# Swapping side chains on a minibinder for a copper-binding protein

The target is a copper-binding protein from Alphaproteobacteria.

Target sequence: MIPQEETFKKKEENKMTNFFRFFSITLFISSLVLAKGDLAIRAKKLELKLGSETSDYDMSQKVFEMETGKAYRLEISSMGFKEYEIEAEDFFRNIWVRSIEIKGIELDVPVINEIELEREGEVEIKFVPIRPGDYKFEIEGLQSKGMVGKFIVK

Starting binder: MDDDDDEDDQIVRLRINPKDGRGRPAFRELKRLARRLARQARRNRNITVRVFERPGGQLVIEIRIRRRQ

Predicted starting complex, target first:
């Protein structure tokens, strides 16, 4: 009796695939080094304030314009009148997060999809957009109150 | 001895969704992220970092910052 798994051979593509990934990363890094004489990327400041003394549903700005490849720091702050959860899945998939700063403390969190501010406070996201597009963002559960906006990346 | 007023703590949650139809992030990458964040938290006693998974596979990184007022 011959098992059918004897004819089943797994293709050993893992080594080739990993090698190709390393090549791609190396080439990209080399390209970056060649193009840049800049020592530190100066980040433009963007501000989003959630809630105000006049309304829990206020947003200080609803449209943010930015350019692919440029550095930004987005400060999101809350007055603490509600729990605010920023949902911007498509936008966050198309940026490089350099760091997240909370109360002057920098955290190396390279991947995010949503940010929640449970209380009064602030968070700053330092990032670089990597793909042009119009990206919606919204505050979870408060969209019907008008808490929606967009990031326009050129 | 003296208690922290946890009502003054700042709480920020960073959420990482599972990829559409592709399942959750690889276990190895989650372990690397958790180790990195734990290392950063050890540098500052006022920071507590929790990493947990919600139903549906969403990863949550909760950062609590204790401040004396």
């Amino acid at each position: 009796m011959i098992p059918q798994e004897e004819t089943f051979k797994k293709k050993e593509e893992n080594k080739m695939t990993n090698f190709f990934r390393f090549f791609s990363i190396t080439l990209f890094i080399s390209s970056l080094v060649l193009a840049k004489g800049d020592l530190a990327i100066r980040a433009k400041k963007l501000e989003l304030k959630l809630g105000s003394e006049t309304s829990d549903y206020d947003m200080s700005q609803k449209v943010f314009e930015m350019e692919t490849g440029k550095a930004y720091r987005l400060e999101i702050s809350s007055m603490g009148f509600k729990e605010y959860e920023i949902e911007a899945e498509d936008f966050f998939r198309n940026i490089w997060v350099r760091s997240i700063e909370i109360k002057g403390i920098e955290l190396d969190v390279p991947v995010i999809n949503e940010i929640e501010l449970e209380r009064e406070g602030e968070v700053e996201i330092k990032f670089v957009p990597i793909r042009p597009g119009d990206y919606k963002f919204e505050i979870e559960g408060l969209q019907s109150k008008g808490m929606v906006g967009k990031f326009i990346v050129k | 001895m003296d208690d922290d007023d946890d009502e003054d703590d700042q709480i920020v949650r960073l959420r990482i969704n599972p990829k559409d139809g592709r399942g959750r992030p690889a276990f190895r990458e989650l372990k690397r992220l958790a180790r990195r964040l734990a290392r950063q938290a050890r540098r500052n006693r006022n920071i507590t970092v929790r990493v947990f998974e919600r139903p549906g596979g969403q990863l949550v990184i909760e950062i609590r910052i204790r401040r004396r007022q």

Every structure and binding outcome here is a computed prediction, with nothing measured.

Round 1. The binder's V12, in its first strand, rests on the target's I102, and L33, in its helix, rests on the target's P110. Is V12I+L33E bad news for predicted binding? Result: neither good nor bad, so the starting design remains the incumbent. I12 extends to the target's V123, while E33 lies against the target's similarly charged D108. The binder's Q10 and L14 lose contacts, which may offset the added packing.

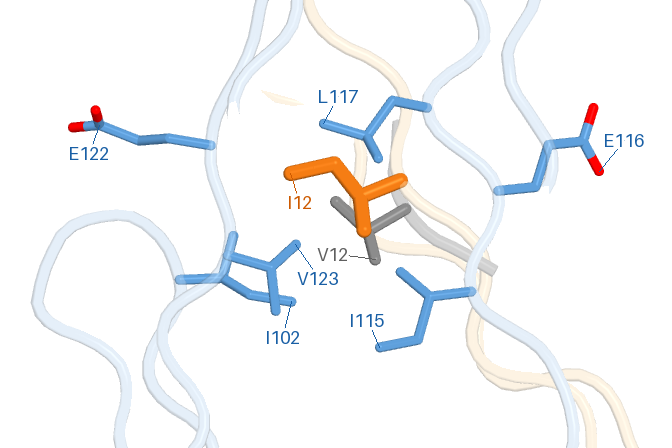
V12I beside the target's I102 and V123, with the old side chain gray, the new one orange and target residues blue. In every panel, a dashed line is a polar contact in that particular model; the text follows the consensus of the predictions, so the two can differ.

Round 2. The binder's I16, in the first strand, touches the target's V111, and L33 still meets P110. Does I16F+L33E weaken or strengthen the modelled association? Result: it strengthens it, and both swaps are carried forward. F16 spreads over the target's V109, V111 and I112, and E33 lies along L107, D108 and V109. An aromatic ring plausibly covers this greasy loop better than isoleucine, though neither swap is tested alone.

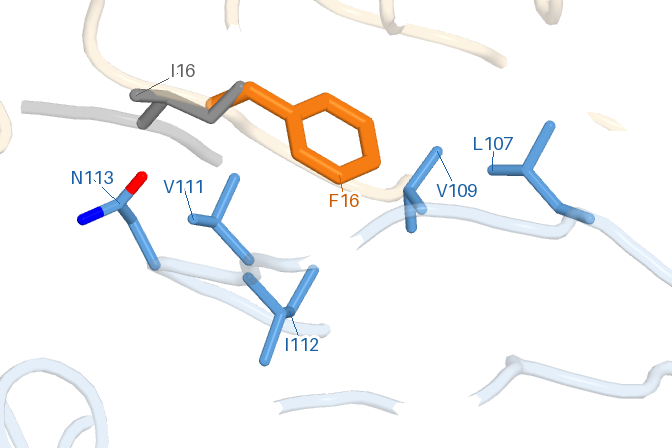
I16F among the target's V109, V111 and I112.

Round 3. The binder's loop residue D20 forms a salt bridge with the target's R93, A26 in the helix has no steady partner, and I47 in the second strand touches the target's I105. What does D20N+A26M+I47K do to predicted affinity? Result: it leaves it about the same, and the incumbent stays. N20 gives up the bridge, M26 reaches the target's P110, and K47 still leans on I105. Gains and losses may cancel.

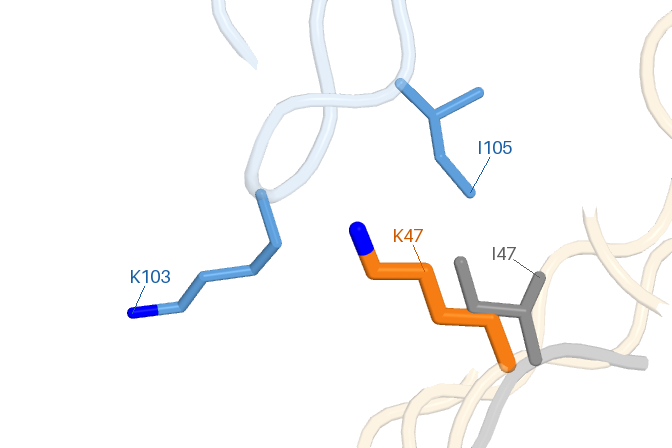
I47K near the target's K103 and I105.

Round 4. In the binder's first strand, Q10 touches the target's G121 and hydrogen-bonds to the E122 backbone, while R13 bridges to the target's E116 and E118. The binder's D20 pairs with R93. Does Q10R+R13M+D20A raise, lower or preserve computed binding? Result: it lowers it sharply, and is dropped. M13 keeps its backbone bond to E116, but neither it nor A20 can form a salt bridge, and R10 sits near the target's positive K103. Lost attraction and new repulsion probably add up.

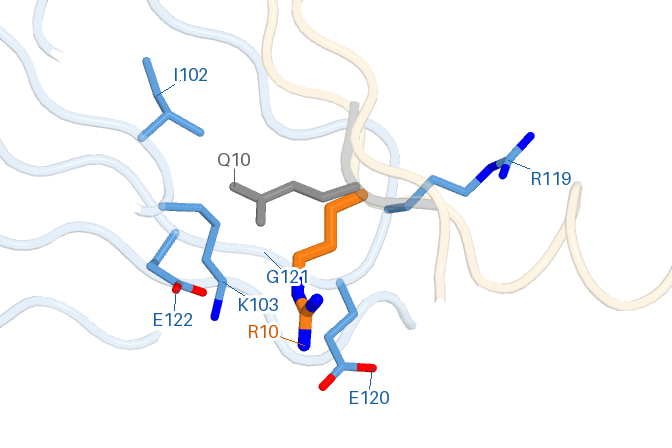
Q10R with the target's K103, E120, G121 and E122.

Round 5. Neither G23 nor R35, both in the binder's helix, has a steady target contact. Is the G23V+R35A variant predicted to be a poorer binder than the incumbent? Result: no, a better one, and it takes over. V23 only grazes the target's V111 and N113, A35 stays out of contact, and the binder's D20 trades its salt bridge with R93 for simple packing. These contacts do not explain the gain.

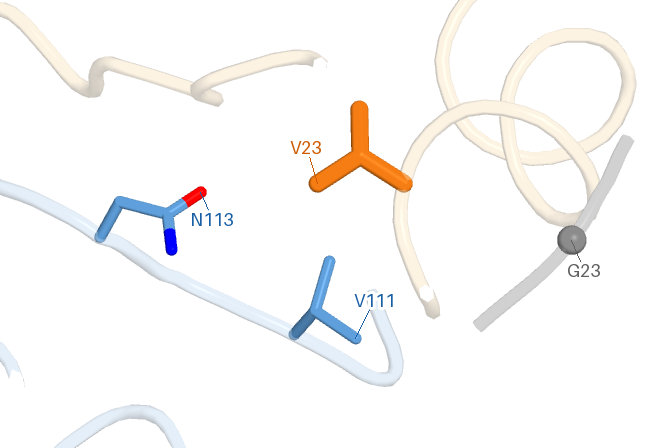
G23V near the target's V111 and N113, with the old binder laid onto the new pose.

Round 6. The binder's Q10 still bonds to the target's E122 backbone, and E33 now bonds to the D108 backbone while resting on D108 and V109. Is Q10H+E33R bad news for modelled binding? Result: yes, and the incumbent stands. H10 touches the target's E120 and G121 but loses the hydrogen bond. R33 keeps its bond to D108 but leaves V109, and the binder's R36 lets go of the target's E106. Fit along this stretch may matter more than opposing the charge of D108.

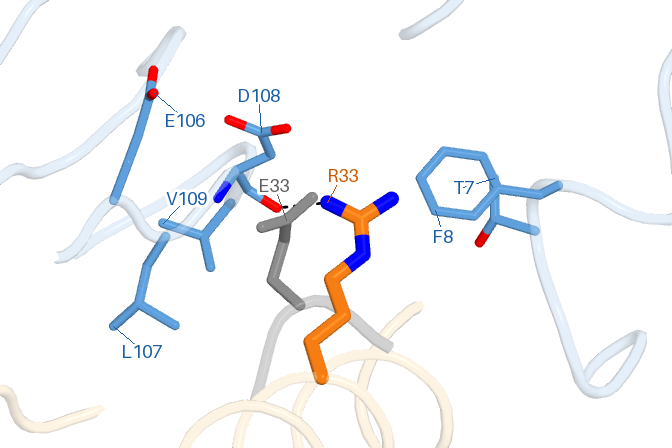
E33R alongside the target's E106, L107, D108 and V109.

Round 7. R64, in the binder's third strand, lies near the target's R119, positive against positive. Does R64L weaken or strengthen the predicted association? Result: it does neither, so R64 stays. L64 finds no lasting partner, though the binder's D9 gains a salt bridge to R119. The repulsion probably costs little, as flexible side chains can move apart.

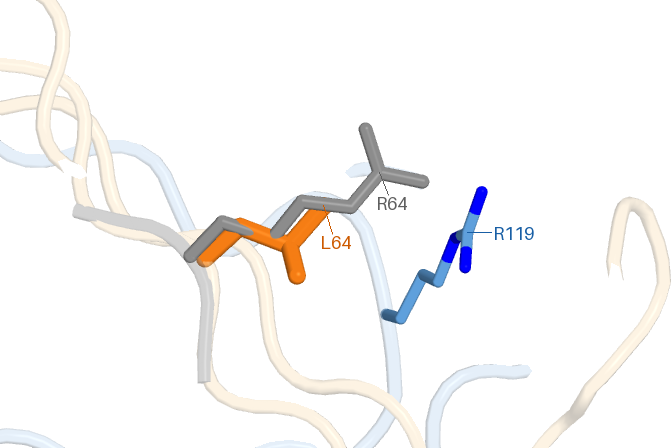
R64L and the target's R119.

Round 8. The binder's Q10 contacts the target's G121 and E122. Its R15 bridges to E85 and E116, touches E114 and makes backbone bonds to N113 and E114, while E29 in its helix touches P110. What does Q10S+R15F+E29Q do to computed affinity? Result: it raises it, and all three swaps join the incumbent. S10 merely brushes the target. F15 keeps the backbone bonds and lies across E114 and E116, and Q29 adds a bond to the target's D108 backbone. The ring may pack on the glutamates' carbon stems, and a neutral amide may suit the acidic D108, but the credit cannot be divided.

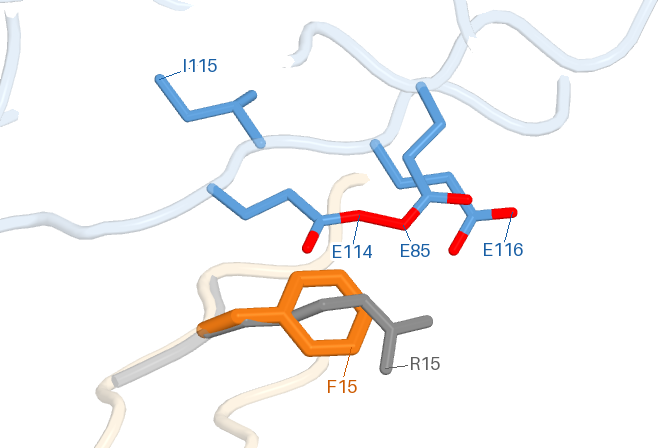
R15F with the target's E85, E114 and E116.

Round 9. I63, in the binder's third strand, rests on the target's I102. Does I63V raise, lower or preserve predicted binding? Result: it preserves it, and the incumbent is unchanged. V63 still reaches I102, which the binder's L14 now touches too. The missing methyl group seems dispensable.

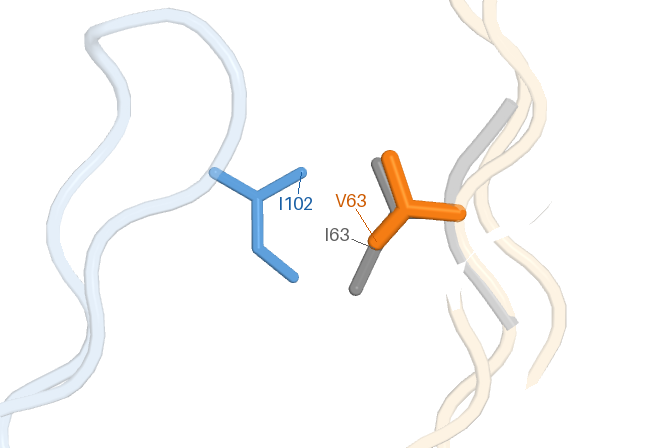
I63V against the target's I102.

Round 10. The binder's E33 holds the target's D108 and V109, I65 in the third strand covers I102, K103 and I105, and loop residue R67 sits near the positive K103. Is E33K+I65F+R67Q expected to bind more poorly than the incumbent? Result: yes, and it is set aside. K33 keeps only the backbone bond to D108, F65 touches only K103, and Q67 has no steady partner. The binder's Q29 also loses its bond to D108. Thinner packing at both sites is a likely cause.

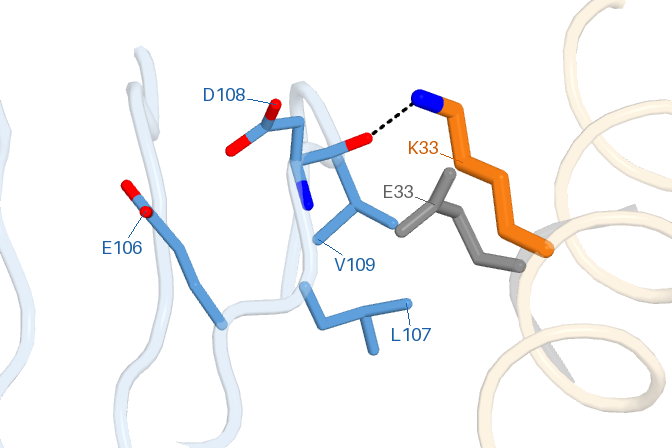
E33K facing the target's D108 and V109.

Round 11. Along the binder's helix, A26 touches the target's P110, L30 touches V109, and E33 holds D108 and V109. Is A26L+L30F+E33D bad news for computed binding? Result: yes, so none is kept. L26 stays on P110 and F30 spans V109 to V111, but D33 and the binder's Q29 both lose their hold. Aspartate may be too short to reach, or the bulkier neighbors may displace the helix.

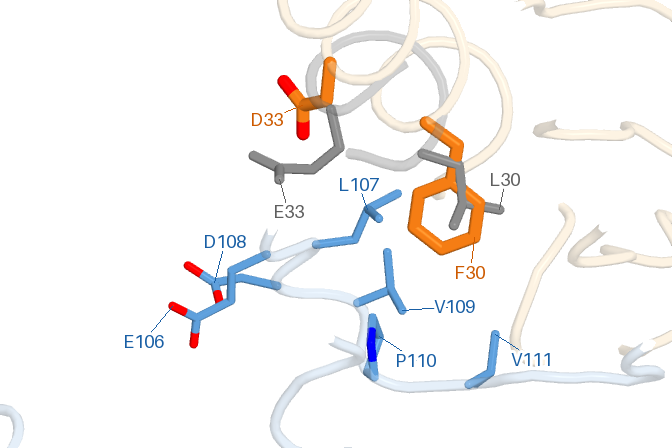
L30F and E33D beside the target's D108, V109, P110 and V111.

Round 12. The binder's V12 now nestles against the target's I102, L117 and V123. Does V12I alone weaken or strengthen the modelled association? Result: it does neither, and valine stays. I12 keeps those partners and adds the target's E122. The pocket appears to accept either branched side chain, with no reward for extra size.

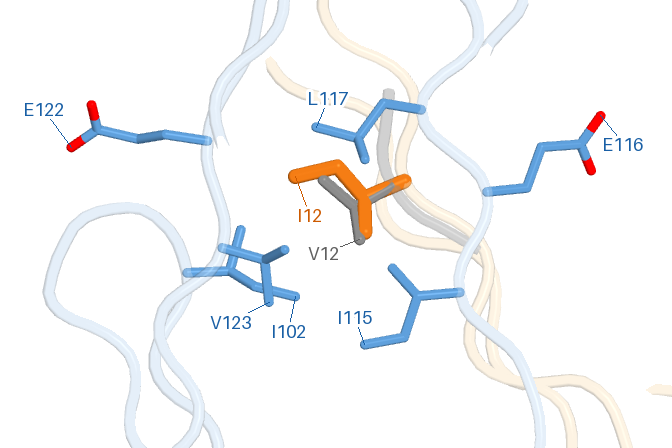
V12I among the target's I102, L117, E122 and V123.

Round 13. The binder's A26 and L30 meet the target's P110 and V109, respectively. What does A26P+L30F do to predicted affinity? Result: it reduces it greatly, and the pair is dropped. Neither new residue keeps a steady contact, and the binder's V12, L14 and N17 each shed some packing. Proline may distort the helix, although F30, also part of the weaker design in round 11, could share the blame.

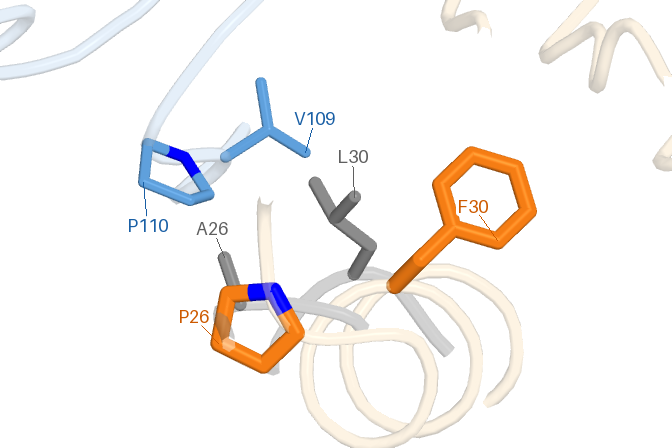
L30F and A26P with the target's V109 and P110.

Round 14. D5, in the binder's acidic opening loop, has no lasting contact with the target. Does D5T raise, lower or preserve computed binding? Result: it preserves it, leaving the incumbent in place. T5 is just as detached, so this position probably contributes little.

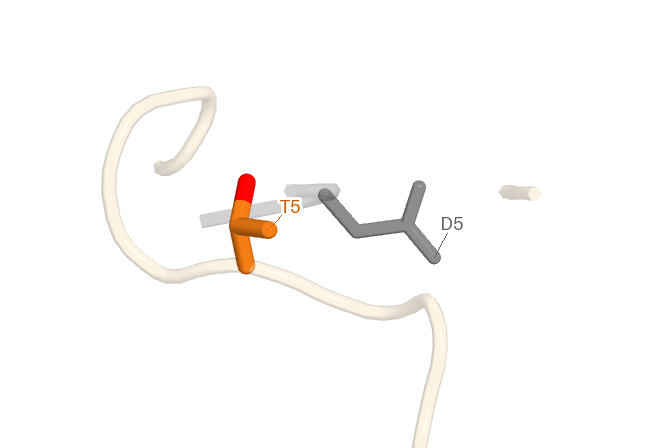
D5T, with no target residue close enough to draw.

Round 15. The binder's F15 makes backbone bonds to the target's N113 and E114 and lies across E114 and E116. Is the F15P variant a poorer predicted binder than the incumbent? Result: yes, and F15 stays. P15 still touches both glutamates, but the backbone bonds vanish, as does the salt bridge from the binder's R13 to E116. Proline lacks a backbone NH and fits strands badly, so it probably disrupts the pairing that both arginine and phenylalanine support.

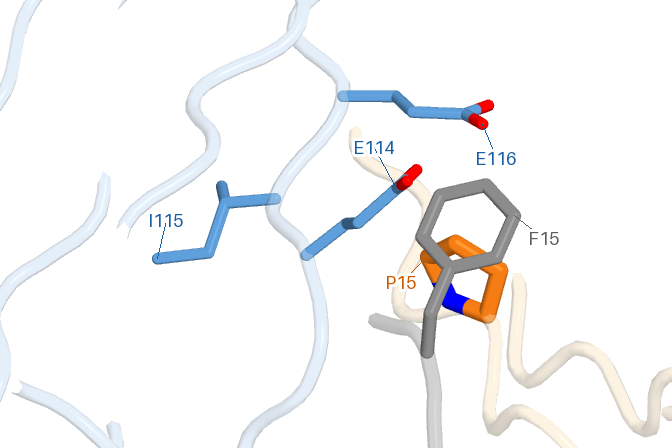
F15P along the target's E114, I115 and E116.

Round 16. The binder's V12 sits among the target's I102, L117 and V123, and F16 lies on V111 and I112. Is V12E+F16Y bad news for modelled binding? Result: yes, and both are dropped. E12 keeps the same neighbors, while Y16 adds a bond to the V111 backbone and a contact with N113. Placing a charge among hydrophobic residues is the likelier cost, though tyrosine is not tested separately.

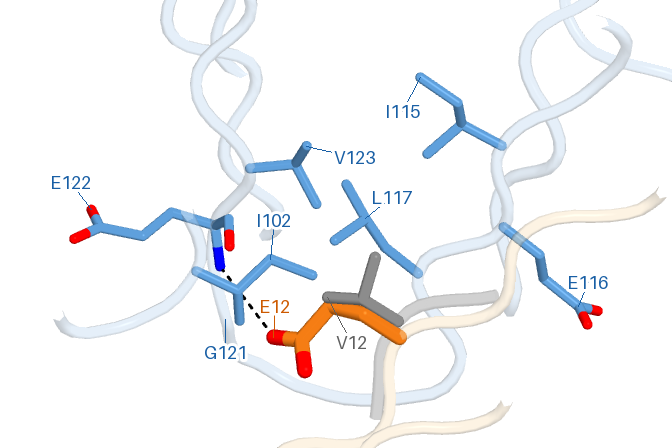
V12E among the target's I102, L117 and V123.

Round 17. The binder's loop residue D9 skims the target's R119 and E120, L14 in the first strand fits against I100, I112 and I115, and L37 in the helix touches I105 and L107. Does D9S+L14I+L37Y weaken or strengthen the predicted association? Result: it weakens it greatly, and the incumbent holds. S9 hardly meets the target, I14 loses I115, and Y37 loses I105. The binder's N17 also drops its bond to the target's N113. Isoleucine's earlier branch may misfit the pocket, and tyrosine may crowd the helix.

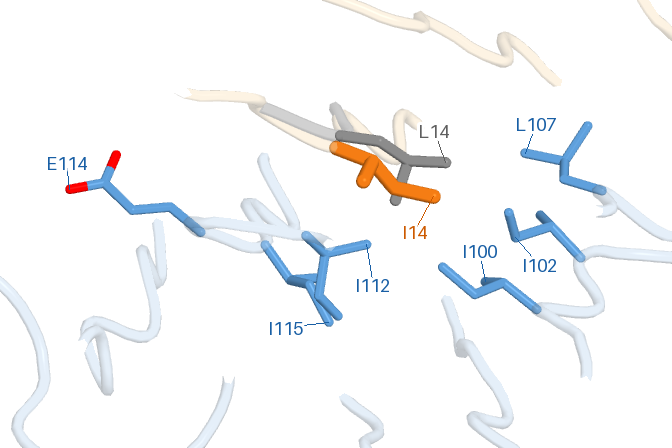
L14I with the target's I100, I112 and I115.

Round 18. R36 in the binder's helix hydrogen-bonds to the target's E106 backbone, while G57 in the third strand has no steady contact. What does R36K+G57A do to computed affinity? Result: it leaves it about the same, and neither swap is kept. K36 loses the bond and only grazes the target's D108, and A57 stays clear. That bond is apparently not essential.

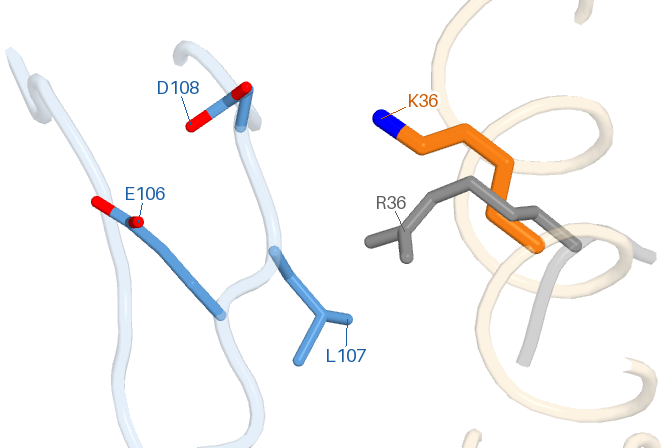
R36K near the target's E106 and D108.

Round 19. L37 in the binder's helix rests on the target's I105 and L107. Does L37G raise, lower or preserve predicted binding? Result: it raises it, giving a new incumbent. G37 scarcely touches either residue, and the binder's I47 leaves I105, but its R36 gains a salt bridge to the target's D108. Removing bulk may let the helix settle differently. Still, glycine usually destabilizes helices, and the contacts explain the gain only in part.

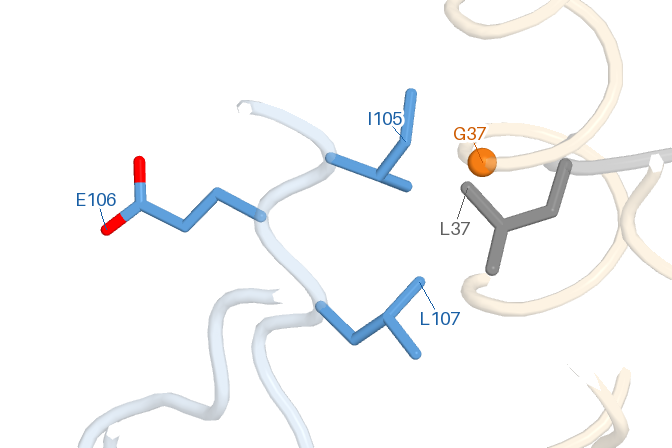
L37G beside the target's I105, E106 and L107.

The best design overall carries Q10S+R15F+I16F+G23V+E29Q+L33E+R35A+L37G. It is predicted to bind far better than the starting design, with a confidently modelled interface.

Final binder: MDDDDDEDDSIVRLFFNPKDGRVRPAFRQLKREAARGARQARRNRNITVRVFERPGGQLVIEIRIRRRQ

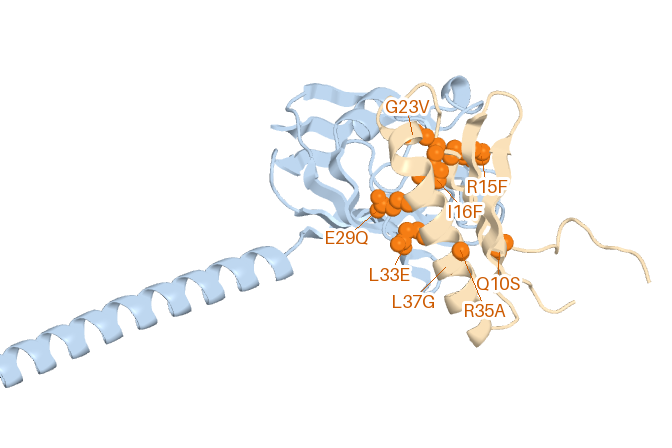
The whole final complex, with the target pale blue, the binder pale orange and the side chains that differ from the start as orange spheres.

So what does this target want? The predictions favor a binder strand whose backbone, at positions 11, 13 and 15, pairs with the target's stretch from N113 to E118. Its hydrophobic side chains carry much of the packing: valine or isoleucine at 12 against the target's I102, L117 and V123, leucine at 14 against I100, I112 and I115, and phenylalanine at 16 against V109, V111 and I112. On the strand's other face, the favored design has R13 bridging to the target's E116 and E118 and F15 lying across E114 and E116, with a small serine at 10.

On the binder's helix, the predictions favor glutamine at 29 and glutamate at 33, both bonding to the target's D108 backbone, with leucine at 30 on V109 and glycine at 37. Binder positions 5, 63 and 64 tolerate the swaps tried.

The clearest thing to avoid is proline at binder position 15. Predicted binding also falls in designs with arginine or histidine at 10, glutamate at 12, methionine at 13, isoleucine at 14, proline at 26, phenylalanine at 30 or 65, arginine, lysine or aspartate at 33, or tyrosine at 37. Each of those comes with other swaps, so they are suspects rather than established causes.